The target is the phage transcriptional regulator AlpA.

Target sequence: MITIPEVGYVKIDKILAVFPVSRSAFWAGVKSGKYPRPYKLSARCTAWRAEDIHALLASYKQEGDK

Starting antibody Fv, numbered sequentially along each chain: VH: QVQLQESGPGLVKPSETLSLTCTVSGGSINSWRYQWGWIRQPPGKGLEWIGSIYFVGSAAYNPSLKSRVTISVDTSKNQFSLKMNSMTAADTAVYYCARIRLGPSYPGESDDGDYNPYWGQGTLVTVSS VL: QSALTQPPSVSGAPGQRVAISCTGSSADIGDGYYIHWYQQLPRTAPKLLIYGNDKRPSGVPDRFSGSQSGTSASLVITGLQPEDEADYFCQSSKPTSRRVVFGTGTKVTVL

Here is the predicted structure of the unmutated complex.
Amino acid sequence: MITIPEVGYVKIDKILAVFPVSRSAFWAGVKSGKYPRPYKLSARCTAWRAEDIHALLASYKQEGDK
Amino acid sequence: QVQLQESGPGLVKPSETLSLTCTVSGGSINSWRYQWGWIRQPPGKGLEWIGSIYFVGSAAYNPSLKSRVTISVDTSKNQFSLKMNSMTAADTAVYYCARIRLGPSYPGESDDGDYNPYWGQGTLVTVSS
Amino acid sequence: QSALTQPPSVSGAPGQRVAISCTGSSADIGDGYYIHWYQQLPRTAPKLLIYGNDKRPSGVPDRFSGSQSGTSASLVITGLQPEDEADYFCQSSKPTSRRVVFGTGTKVTVL
Repeated sequence: MITIPEVGYVKIDKILAVFPVSRSAFWAGVKSGKYPRPYKLSARCTAWRAEDIHALLASYKQEGDK
Repeated sequence: QVQLQESGPGLVKPSETLSLTCTVSGGSINSWRYQWGWIRQPPGKGLEWIGSIYFVGSAAYNPSLKSRVTISVDTSKNQFSLKMNSMTAADTAVYYCARIRLGPSYPGESDDGDYNPYWGQGTLVTVSS
Repeated sequence: QSALTQPPSVSGAPGQRVAISCTGSSADIGDGYYIHWYQQLPRTAPKLLIYGNDKRPSGVPDRFSGSQSGTSASLVITGLQPEDEADYFCQSSKPTSRRVVFGTGTKVTVL
């Protein structure tokens, strides 16, 4: 089962495994502010803070959910 | 420095709707790191979470209050709001708005100042017939 | 109405140690949860005292410490001072959840 860690950074393929929009749709959402912005950990490594992805996923939960 | 300020009436008649607004200054409401929440405290009693909202409009509510509470956000005014229907004397409380961060601090990539939940000063709302 | 359980009051003489417990069901506190503590002086908004179980914000004295194990958390005040007389609330959070749950509150009295 693919999961997002509670802390740390995740790359886009792991995000898309649990948030199944197209890669291009996800990047369009990042550009428009609909989805969280990434961080560059190195010149070749772009990743998202795990807490930001958890917030994105949680924004689709019903009121009062755990 | 981020500051939160509640505005709205201090007196509400029974069965009427409470409407409060929280104005955020010194920083932007547009952030995935925070929920913008409402918390109340009846006089001499504990704190009760009413609900919270992400800036994209996704709200979550205390299940015991859900049926009569609506929280909304207006990003163009840097504000978020509470409406609570069918007020009774039991709803008399100090109402706080707050910036809430649920996740842990992440050294090196965190803004340490942003882990403090900022609270408004609170506004007393009395429900009196 | 979900709440974390705290003792209603604790007391101690100046210089002594007091401890405040915070307990609840695994649905409200436990693995993956972080516990925060607030100090509330009369007629003021709560002030963050401990975040993330055991971290102190800048300006909070090191005589305040927090810990969490299982479904229980604790705030300890050593070297109790007169200005520590206040109400103290725990609050739980989990990064994967929207819920915010507060403790019932504890009045600390300095004798």

All structures and binding effects here are model predictions, and experiments might show something different.

## Mutant 1: heavy 110 and light 32

Problem: Heavy Ser110 in CDR-H3 has no lasting target contact, and light Gly32 in CDR-L1 only grazes target Glu6. What do heavy S110L and light G32R do together?

Solution: The pair is predicted to weaken binding, so the starting design remains the current lead. The mutant has no reliable pose. Both substitutions add bulk, but the contacts do not reveal which is responsible.

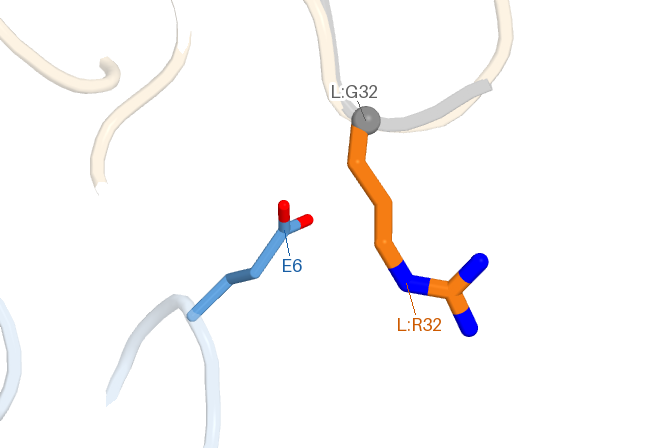
Light G32R overlaid on the starting pose near target Glu6, with the old side chain gray, the new one orange and target residues blue. In every panel, a dashed line is a polar contact in that particular model; the description keeps to bonds found in a majority of the models.

## Mutant 2: light 96

Problem: Light Thr96 in CDR-L3 rests against target His54 and hydrogen-bonds through its backbone to target Lys61. How does light T96Y fare?

Solution: It is predicted to improve binding and becomes the current lead. Tyr96 keeps both contacts and also reaches target Ala55, so the larger ring probably covers more of this helix. Elsewhere, heavy Tyr54 gains a hydrogen bond to the target's Ala55 backbone, while heavy Arg33 loses one to target Tyr39.

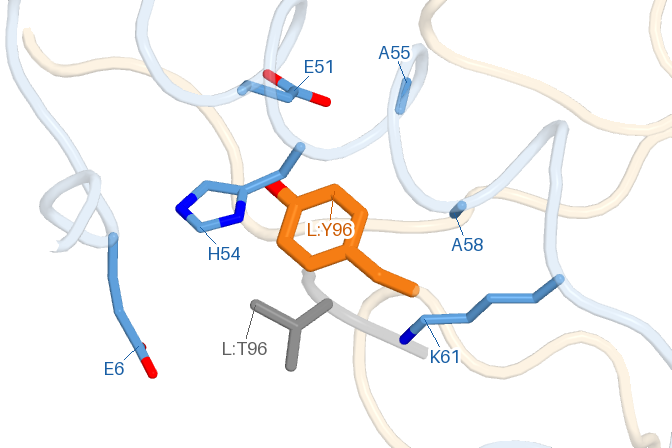
Light T96Y with target Glu6, Glu51, His54, Ala55, Ala58 and Lys61.

## Mutant 3: heavy 54 and 106

Problem: Heavy Tyr54 in CDR-H2 lies against target Ala55, Ala58 and Ser59, hydrogen-bonding to the Ala55 backbone. Heavy Tyr106 in CDR-H3 brushes target Val7 and Glu51. What follows from heavy Y54F with Y106H?

Solution: Binding is predicted to weaken, and both are dropped. No dependable pose emerges. One substitution removes a hydroxyl and the other brings a smaller, more polar ring, but their effects cannot be separated here.

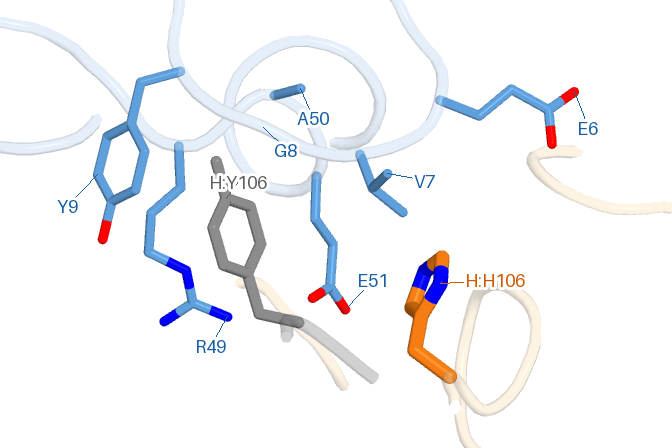
Heavy Y106H overlaid on the current lead's pose, near target Val7, Tyr9, Arg49 and Glu51.

## Mutant 4: light 96

Problem: Light Tyr96 covers target His54 and Ala55, with a backbone hydrogen bond to target Lys61. What is the effect of light Y96L?

Solution: This substitution is predicted to impair binding, so tyrosine stays. The mutant's placement is uncertain. Leucine is hydrophobic but shorter and branched, which suggests that this site values tyrosine's reach or flat ring.

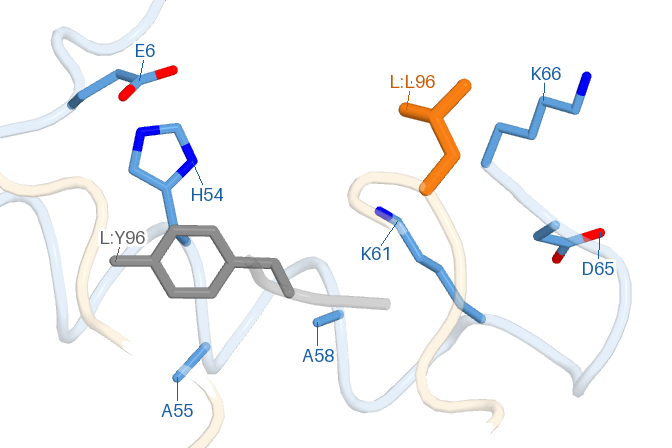
Light Y96L overlaid on the current lead's pose, near target His54, Ala55, Ala58 and Lys61.

## Mutant 5: light 98

Problem: Light Arg98 in CDR-L3 lies along target Lys61 and Gln62 and hydrogen-bonds to the Lys61 backbone. What happens with light R98Y?

Solution: The mutant is predicted to weaken binding sharply and is set aside. It cannot be placed with confidence. A rigid ring may be unable to follow the target's C-terminal tail as arginine's long, flexible hydrogen-bond donor does.

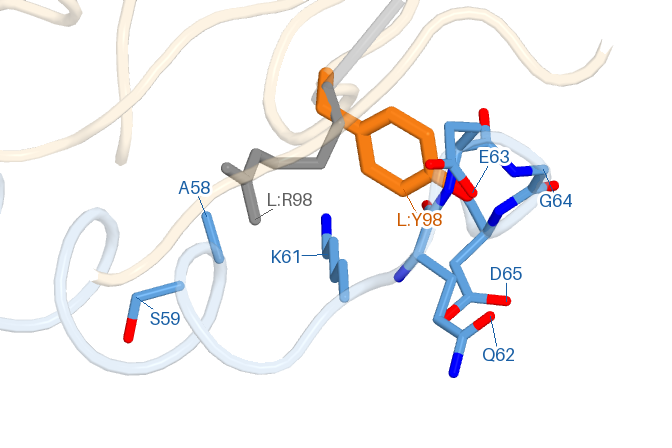
Light R98Y overlaid on the current lead's pose, near target Ala58, Ser59, Lys61, Gln62 and Glu63.

## Mutant 6: heavy 103 and 106

Problem: In CDR-H3, heavy Gly103 makes no persistent target contact, and heavy Tyr106 lightly touches target Val7 and Glu51. How do heavy G103S and Y106N affect binding?

Solution: Together they are predicted to impair it, leaving the current lead in place. There is no trustworthy pose. Serine could restrict the loop, or polar asparagine could suit target Val7 poorly, but neither is tested alone.

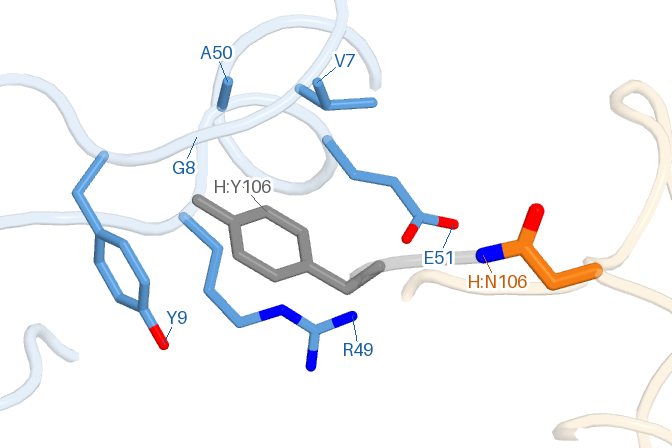
Heavy Y106N overlaid on the current lead's pose, near target Val7, Tyr9, Arg49 and Glu51.

## Mutant 7: heavy 106 and light 98

Problem: Heavy Tyr106 skims target Val7 and Glu51, while light Arg98 contacts target Gln62 and hydrogen-bonds to the target's Lys61 backbone. What comes of heavy Y106F with light R98S?

Solution: Binding is predicted to weaken greatly, and neither is kept. The pose is unresolved. Losing arginine's reach is a plausible cause, given mutant 5, though Y106F may contribute.

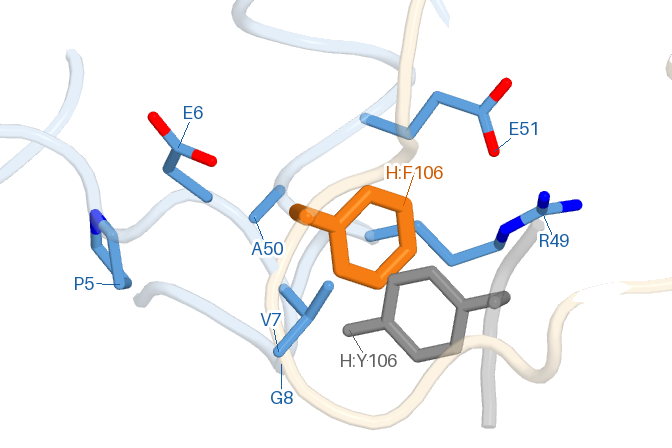
Heavy Y106F overlaid on the current lead's pose, near target Glu6, Val7, Arg49 and Glu51.

## Mutant 8: light 98

Problem: Light Arg98 runs beside target Lys61 and Gln62, donating a hydrogen bond to the Lys61 backbone. What does light R98H do?

Solution: It is predicted to impair binding severely, so arginine stays. No convincing pose is found. Histidine can donate hydrogen bonds, but it is shorter and mostly neutral, so length, charge or both probably matter beside this partly acidic tail.

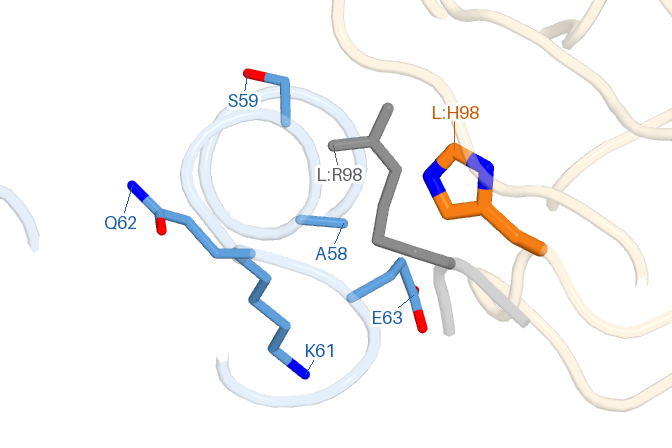
Light R98H with target Ala58, Ser59, Lys61, Gln62 and Glu63.

## Mutant 9: heavy 54 and 109

Problem: Heavy Tyr54 contacts target Ala55, Ala58 and Ser59, with a hydrogen bond to the Ala55 backbone. Heavy Glu109 in CDR-H3 forms a salt bridge with target Arg49 but sits near the like-charged target Glu51. How do heavy Y54F and E109L fare?

Solution: The pair is predicted to strengthen binding, and this mutant becomes the current lead. Phe54 still packs against target Ala55 and Ser59, while Leu109 has no stable contact. Heavy Leu102 gains target Ala55, and light Arg98 loses its hold on target Lys61. Relief of charge repulsion may outweigh the lost polar bonds, though neither substitution is isolated.

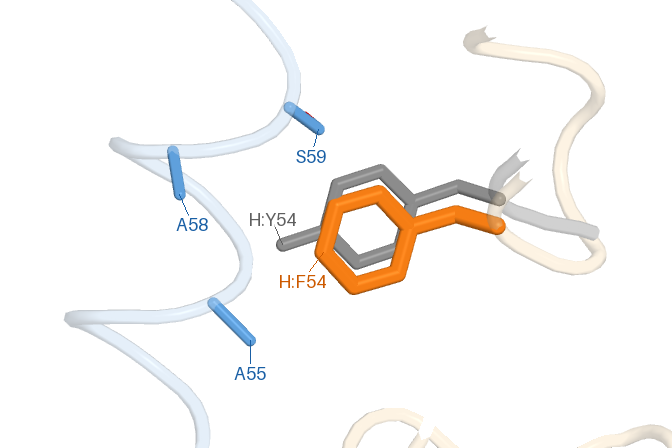
Heavy Y54F with target Ala55, Ala58 and Ser59.

## Mutant 10: light 95 and 99

Problem: In CDR-L3, light Pro95 grazes target Glu6, and light Arg99 brushes target Glu63, Asp65 and Lys66. What results from light P95Y with R99Q?

Solution: A large drop in binding is predicted, and both are discarded. Tyr95 packs against target Glu6, but Gln99 has no lasting contact and the antibody shifts on the target. Proline may shape the loop, or arginine's charge may attract the tail's acidic residues.

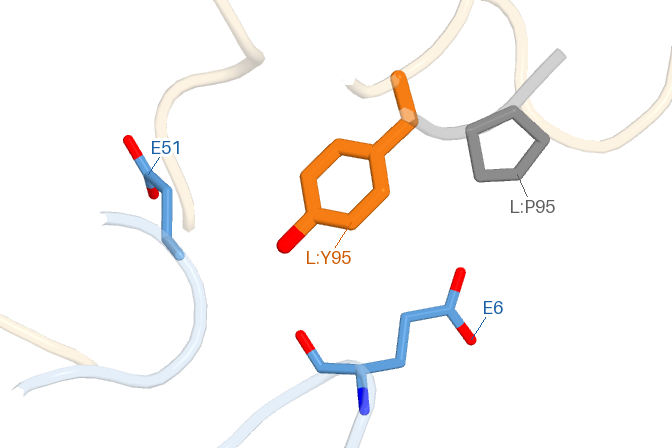
Light P95Y with target Glu6 and Glu51.

## Mutant 11: heavy 101 and 102, light 96

Problem: In CDR-H3, heavy Arg101 forms a salt bridge with target Glu51, and heavy Leu102 touches target Ala55. Light Tyr96 now contacts target Glu6, Glu51 and His54, hydrogen-bonding to the Glu6 backbone. What do heavy R101K, heavy L102I and light Y96L do?

Solution: They are predicted to weaken binding greatly, so the current lead stands. No reliable pose results. Y96L is a likely contributor, being unfavorable alone in mutant 4, but the conservative heavy substitutions could add to the loss.

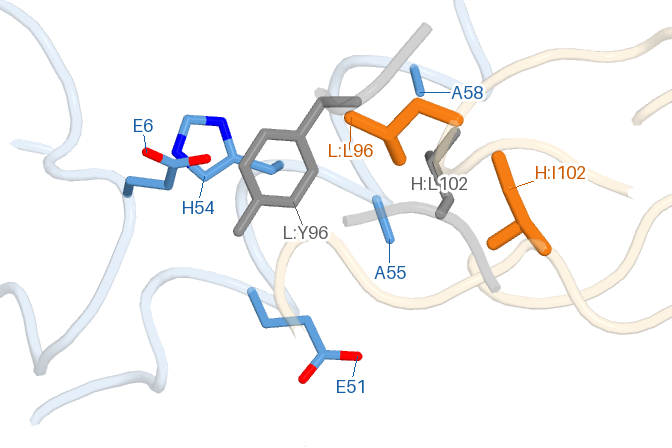
Light Y96L and heavy L102I with target Glu6, Glu51, His54, Ala55 and Ala58.

## Mutant 12: heavy 56 and 58

Problem: In CDR-H2, heavy Val56 skims target Gly33 and Lys34, and heavy Ser58 touches target Ser59 and hydrogen-bonds to its backbone. What is the effect of heavy V56T with S58R?

Solution: Binding is predicted to stay about the same, and the pair is not carried forward. Thr56 makes no steady contact, while Arg58 lies against target Ser59 and Tyr60 and hydrogen-bonds to Tyr60. Light Tyr96 and Arg98 gain hydrogen bonds, but heavy Leu102 leaves target Ala55. The gains and losses may cancel.

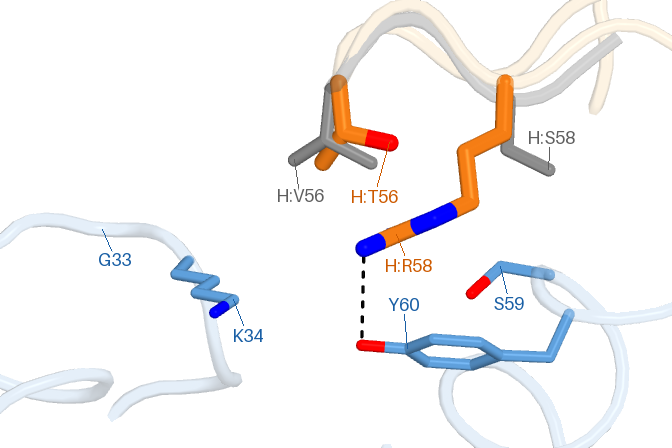
Heavy S58R and V56T with target Gly33, Lys34, Ser59 and Tyr60.

## Mutant 13: light 96 and 98

Problem: Light Tyr96 sits against target Glu6, Glu51 and His54 and hydrogen-bonds to the Glu6 backbone. Light Arg98 now rests on target Ala58 and Glu63. How does light Y96N with R98K turn out?

Solution: The combination is predicted to impair binding severely and is dropped. Its pose is uncertain. Asparagine gives up the aromatic surface, and lysine keeps the charge but lacks arginine's broad guanidinium group. Either change could be responsible.

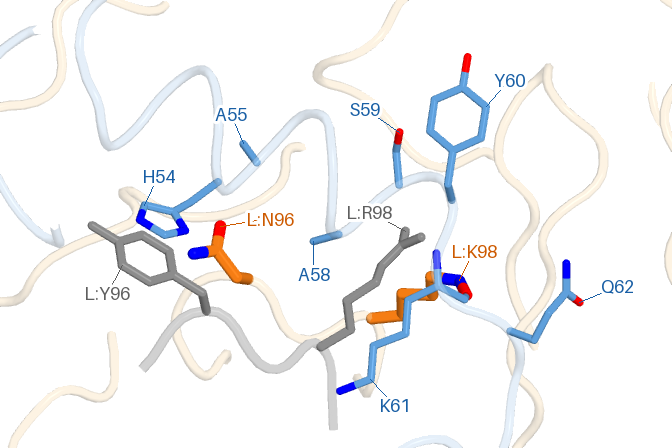
Light Y96N and R98K with target His54, Ala55, Ala58, Ser59 and Lys61.

## Mutant 14: heavy 101 and light 98

Problem: Heavy Arg101 pairs with target Glu51, and light Arg98 contacts target Ala58 and Glu63. What happens with heavy R101N and light R98D?

Solution: Binding is predicted to weaken sharply, so the current lead is unchanged. The mutant cannot be positioned reliably. Aspartate may repel target Glu63, and the loss fits the other replacements of light Arg98. The share due to R101N is unknown.

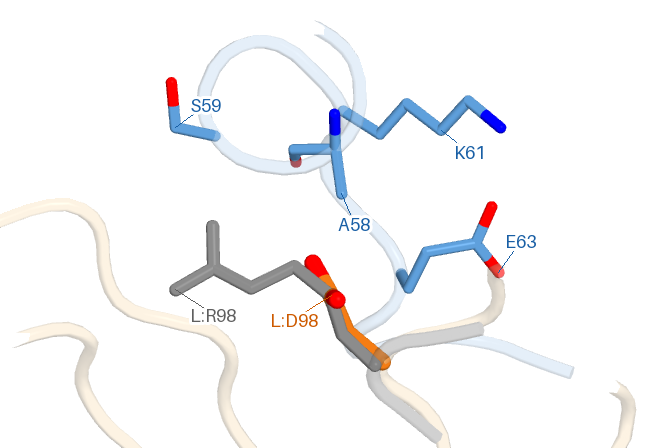
Light R98D overlaid on the current lead's pose, near target Ala58, Ser59, Lys61 and Glu63.

## Mutant 15: heavy 101, 104 and 106

Problem: In CDR-H3, heavy Arg101 forms a salt bridge with target Glu51, heavy Pro104 grazes that same residue, and heavy Tyr106 has no stable contact. What comes of heavy R101Y, P104Y and Y106V?

Solution: The trio is predicted to improve binding and becomes the current lead. Tyr101 only brushes target Glu51, Tyr104 packs against target Glu6 and His54, and Val106 meets target Val7, as heavy Leu109 now does. Heavy Arg33 takes over the Glu51 salt bridge, and light Tyr96 reaches target Ala58, though heavy Leu102 loses target Ala55. Broader packing with a replacement salt bridge may explain the gain, but no single substitution can be credited.

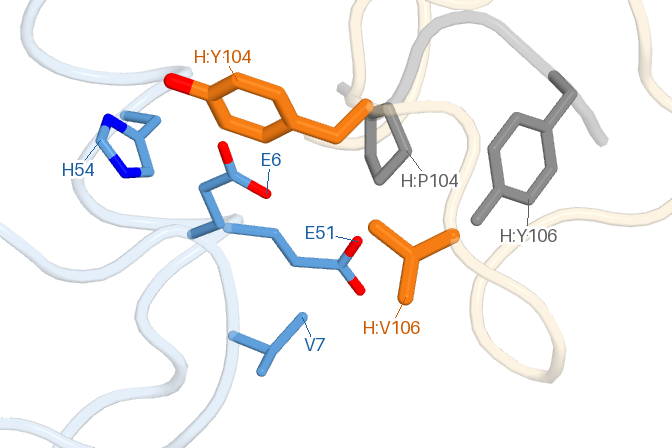
Heavy P104Y and Y106V with target Glu6, Val7, Glu51 and His54.

## Mutant 16: light 96

Problem: Light Tyr96 spans target His54, Ala55 and Ala58, with a backbone hydrogen bond to target Lys61. What does light Y96T, restoring the starting residue, do?

Solution: The reversal is predicted to impair binding greatly, so tyrosine stays. Thr96 retains only the backbone bond, and the pose shifts. Heavy Arg33 loses its salt bridge, and heavy Tyr104 loses its packing. The ring at light 96 therefore seems to help position the heavy chain too.

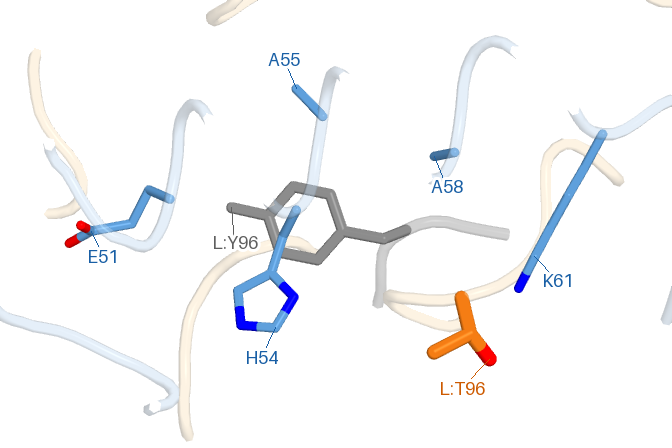
Light Y96T with target Glu51, His54, Ala55, Ala58 and Lys61.

## Mutant 17: heavy 104

Problem: Heavy Tyr104 lies against target Glu6 and His54. How does heavy Y104R fare?

Solution: It is predicted to leave binding essentially unchanged, and the current lead is retained. Arg104 packs against target Glu6 and forms a salt bridge with it, but no longer covers His54. Light Tyr96 and Arg98 also lose contacts with target Ala58. The new charge pair probably just offsets these losses.

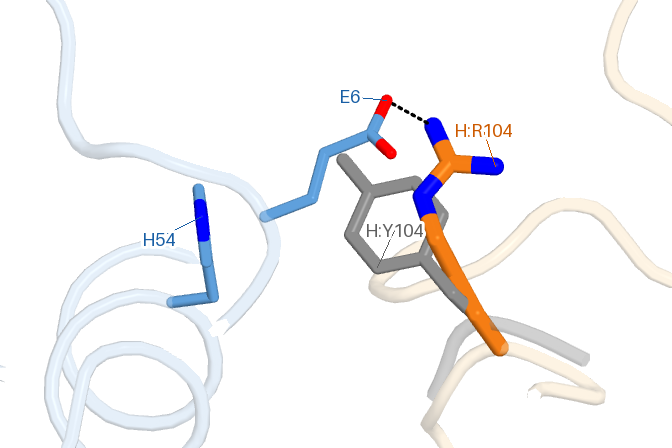
Heavy Y104R with target Glu6 and His54.

## The resulting design

The best design is mutant 15, carrying light T96Y and heavy Y54F, R101Y, P104Y, Y106V and E109L. It is predicted to bind far more strongly than the starting antibody, with moderate confidence in the modelled interface.

Final sequence: VH: QVQLQESGPGLVKPSETLSLTCTVSGGSINSWRYQWGWIRQPPGKGLEWIGSIFFVGSAAYNPSLKSRVTISVDTSKNQFSLKMNSMTAADTAVYYCARIYLGYSVPGLSDDGDYNPYWGQGTLVTVSS VL: QSALTQPPSVSGAPGQRVAISCTGSSADIGDGYYIHWYQQLPRTAPKLLIYGNDKRPSGVPDRFSGSQSGTSASLVITGLQPEDEADYFCQSSKPYSRRVVFGTGTKVTVL

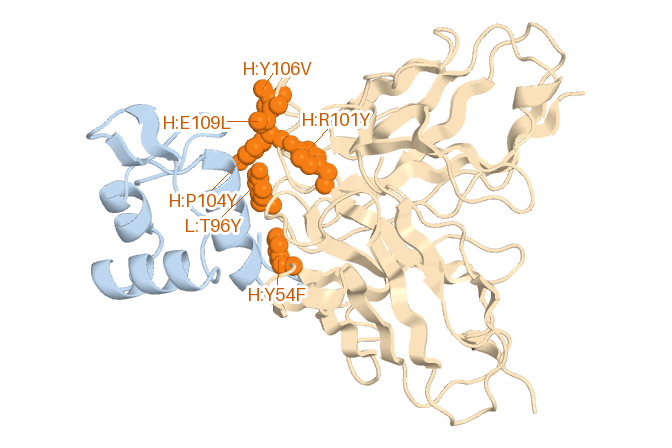
The whole final complex, with the target pale blue, the antibody pale orange and side chains that differ from the start as orange spheres.

## What the predictions favor

The predictions favor broad coverage of the target helix around His54, Ala55, Ala58 and Ser59. The clearest preferences are tyrosine at light 96, lying across that helix, and arginine at light 98, hydrogen-bonding to the target backbone at Ala58 and Lys61.

Heavy Trp32 and Phe54 add aromatic packing, with Trp32 also reaching target Tyr35 and Pro36, and heavy Ser58 hydrogen-bonds to the target's Ser59 backbone. Heavy Arg33 and Lys66 supply positive partners for target Glu51 and Glu63, respectively, and light Arg99 also rests on Glu63. Trp32 and these charged residues are supported by contacts rather than by individual tests.

Near the target's N-terminus, heavy 104 accepts tyrosine or arginine beside Glu6. Aliphatic residues at heavy 106 and 109 fit against target Val7, although their predicted benefit is seen only in combinations.

The predictions argue against shrinking light Tyr96, replacing light Arg98, or changing light Pro95 and Arg99 together. More tentatively, they disfavor an acidic side chain near target Glu51.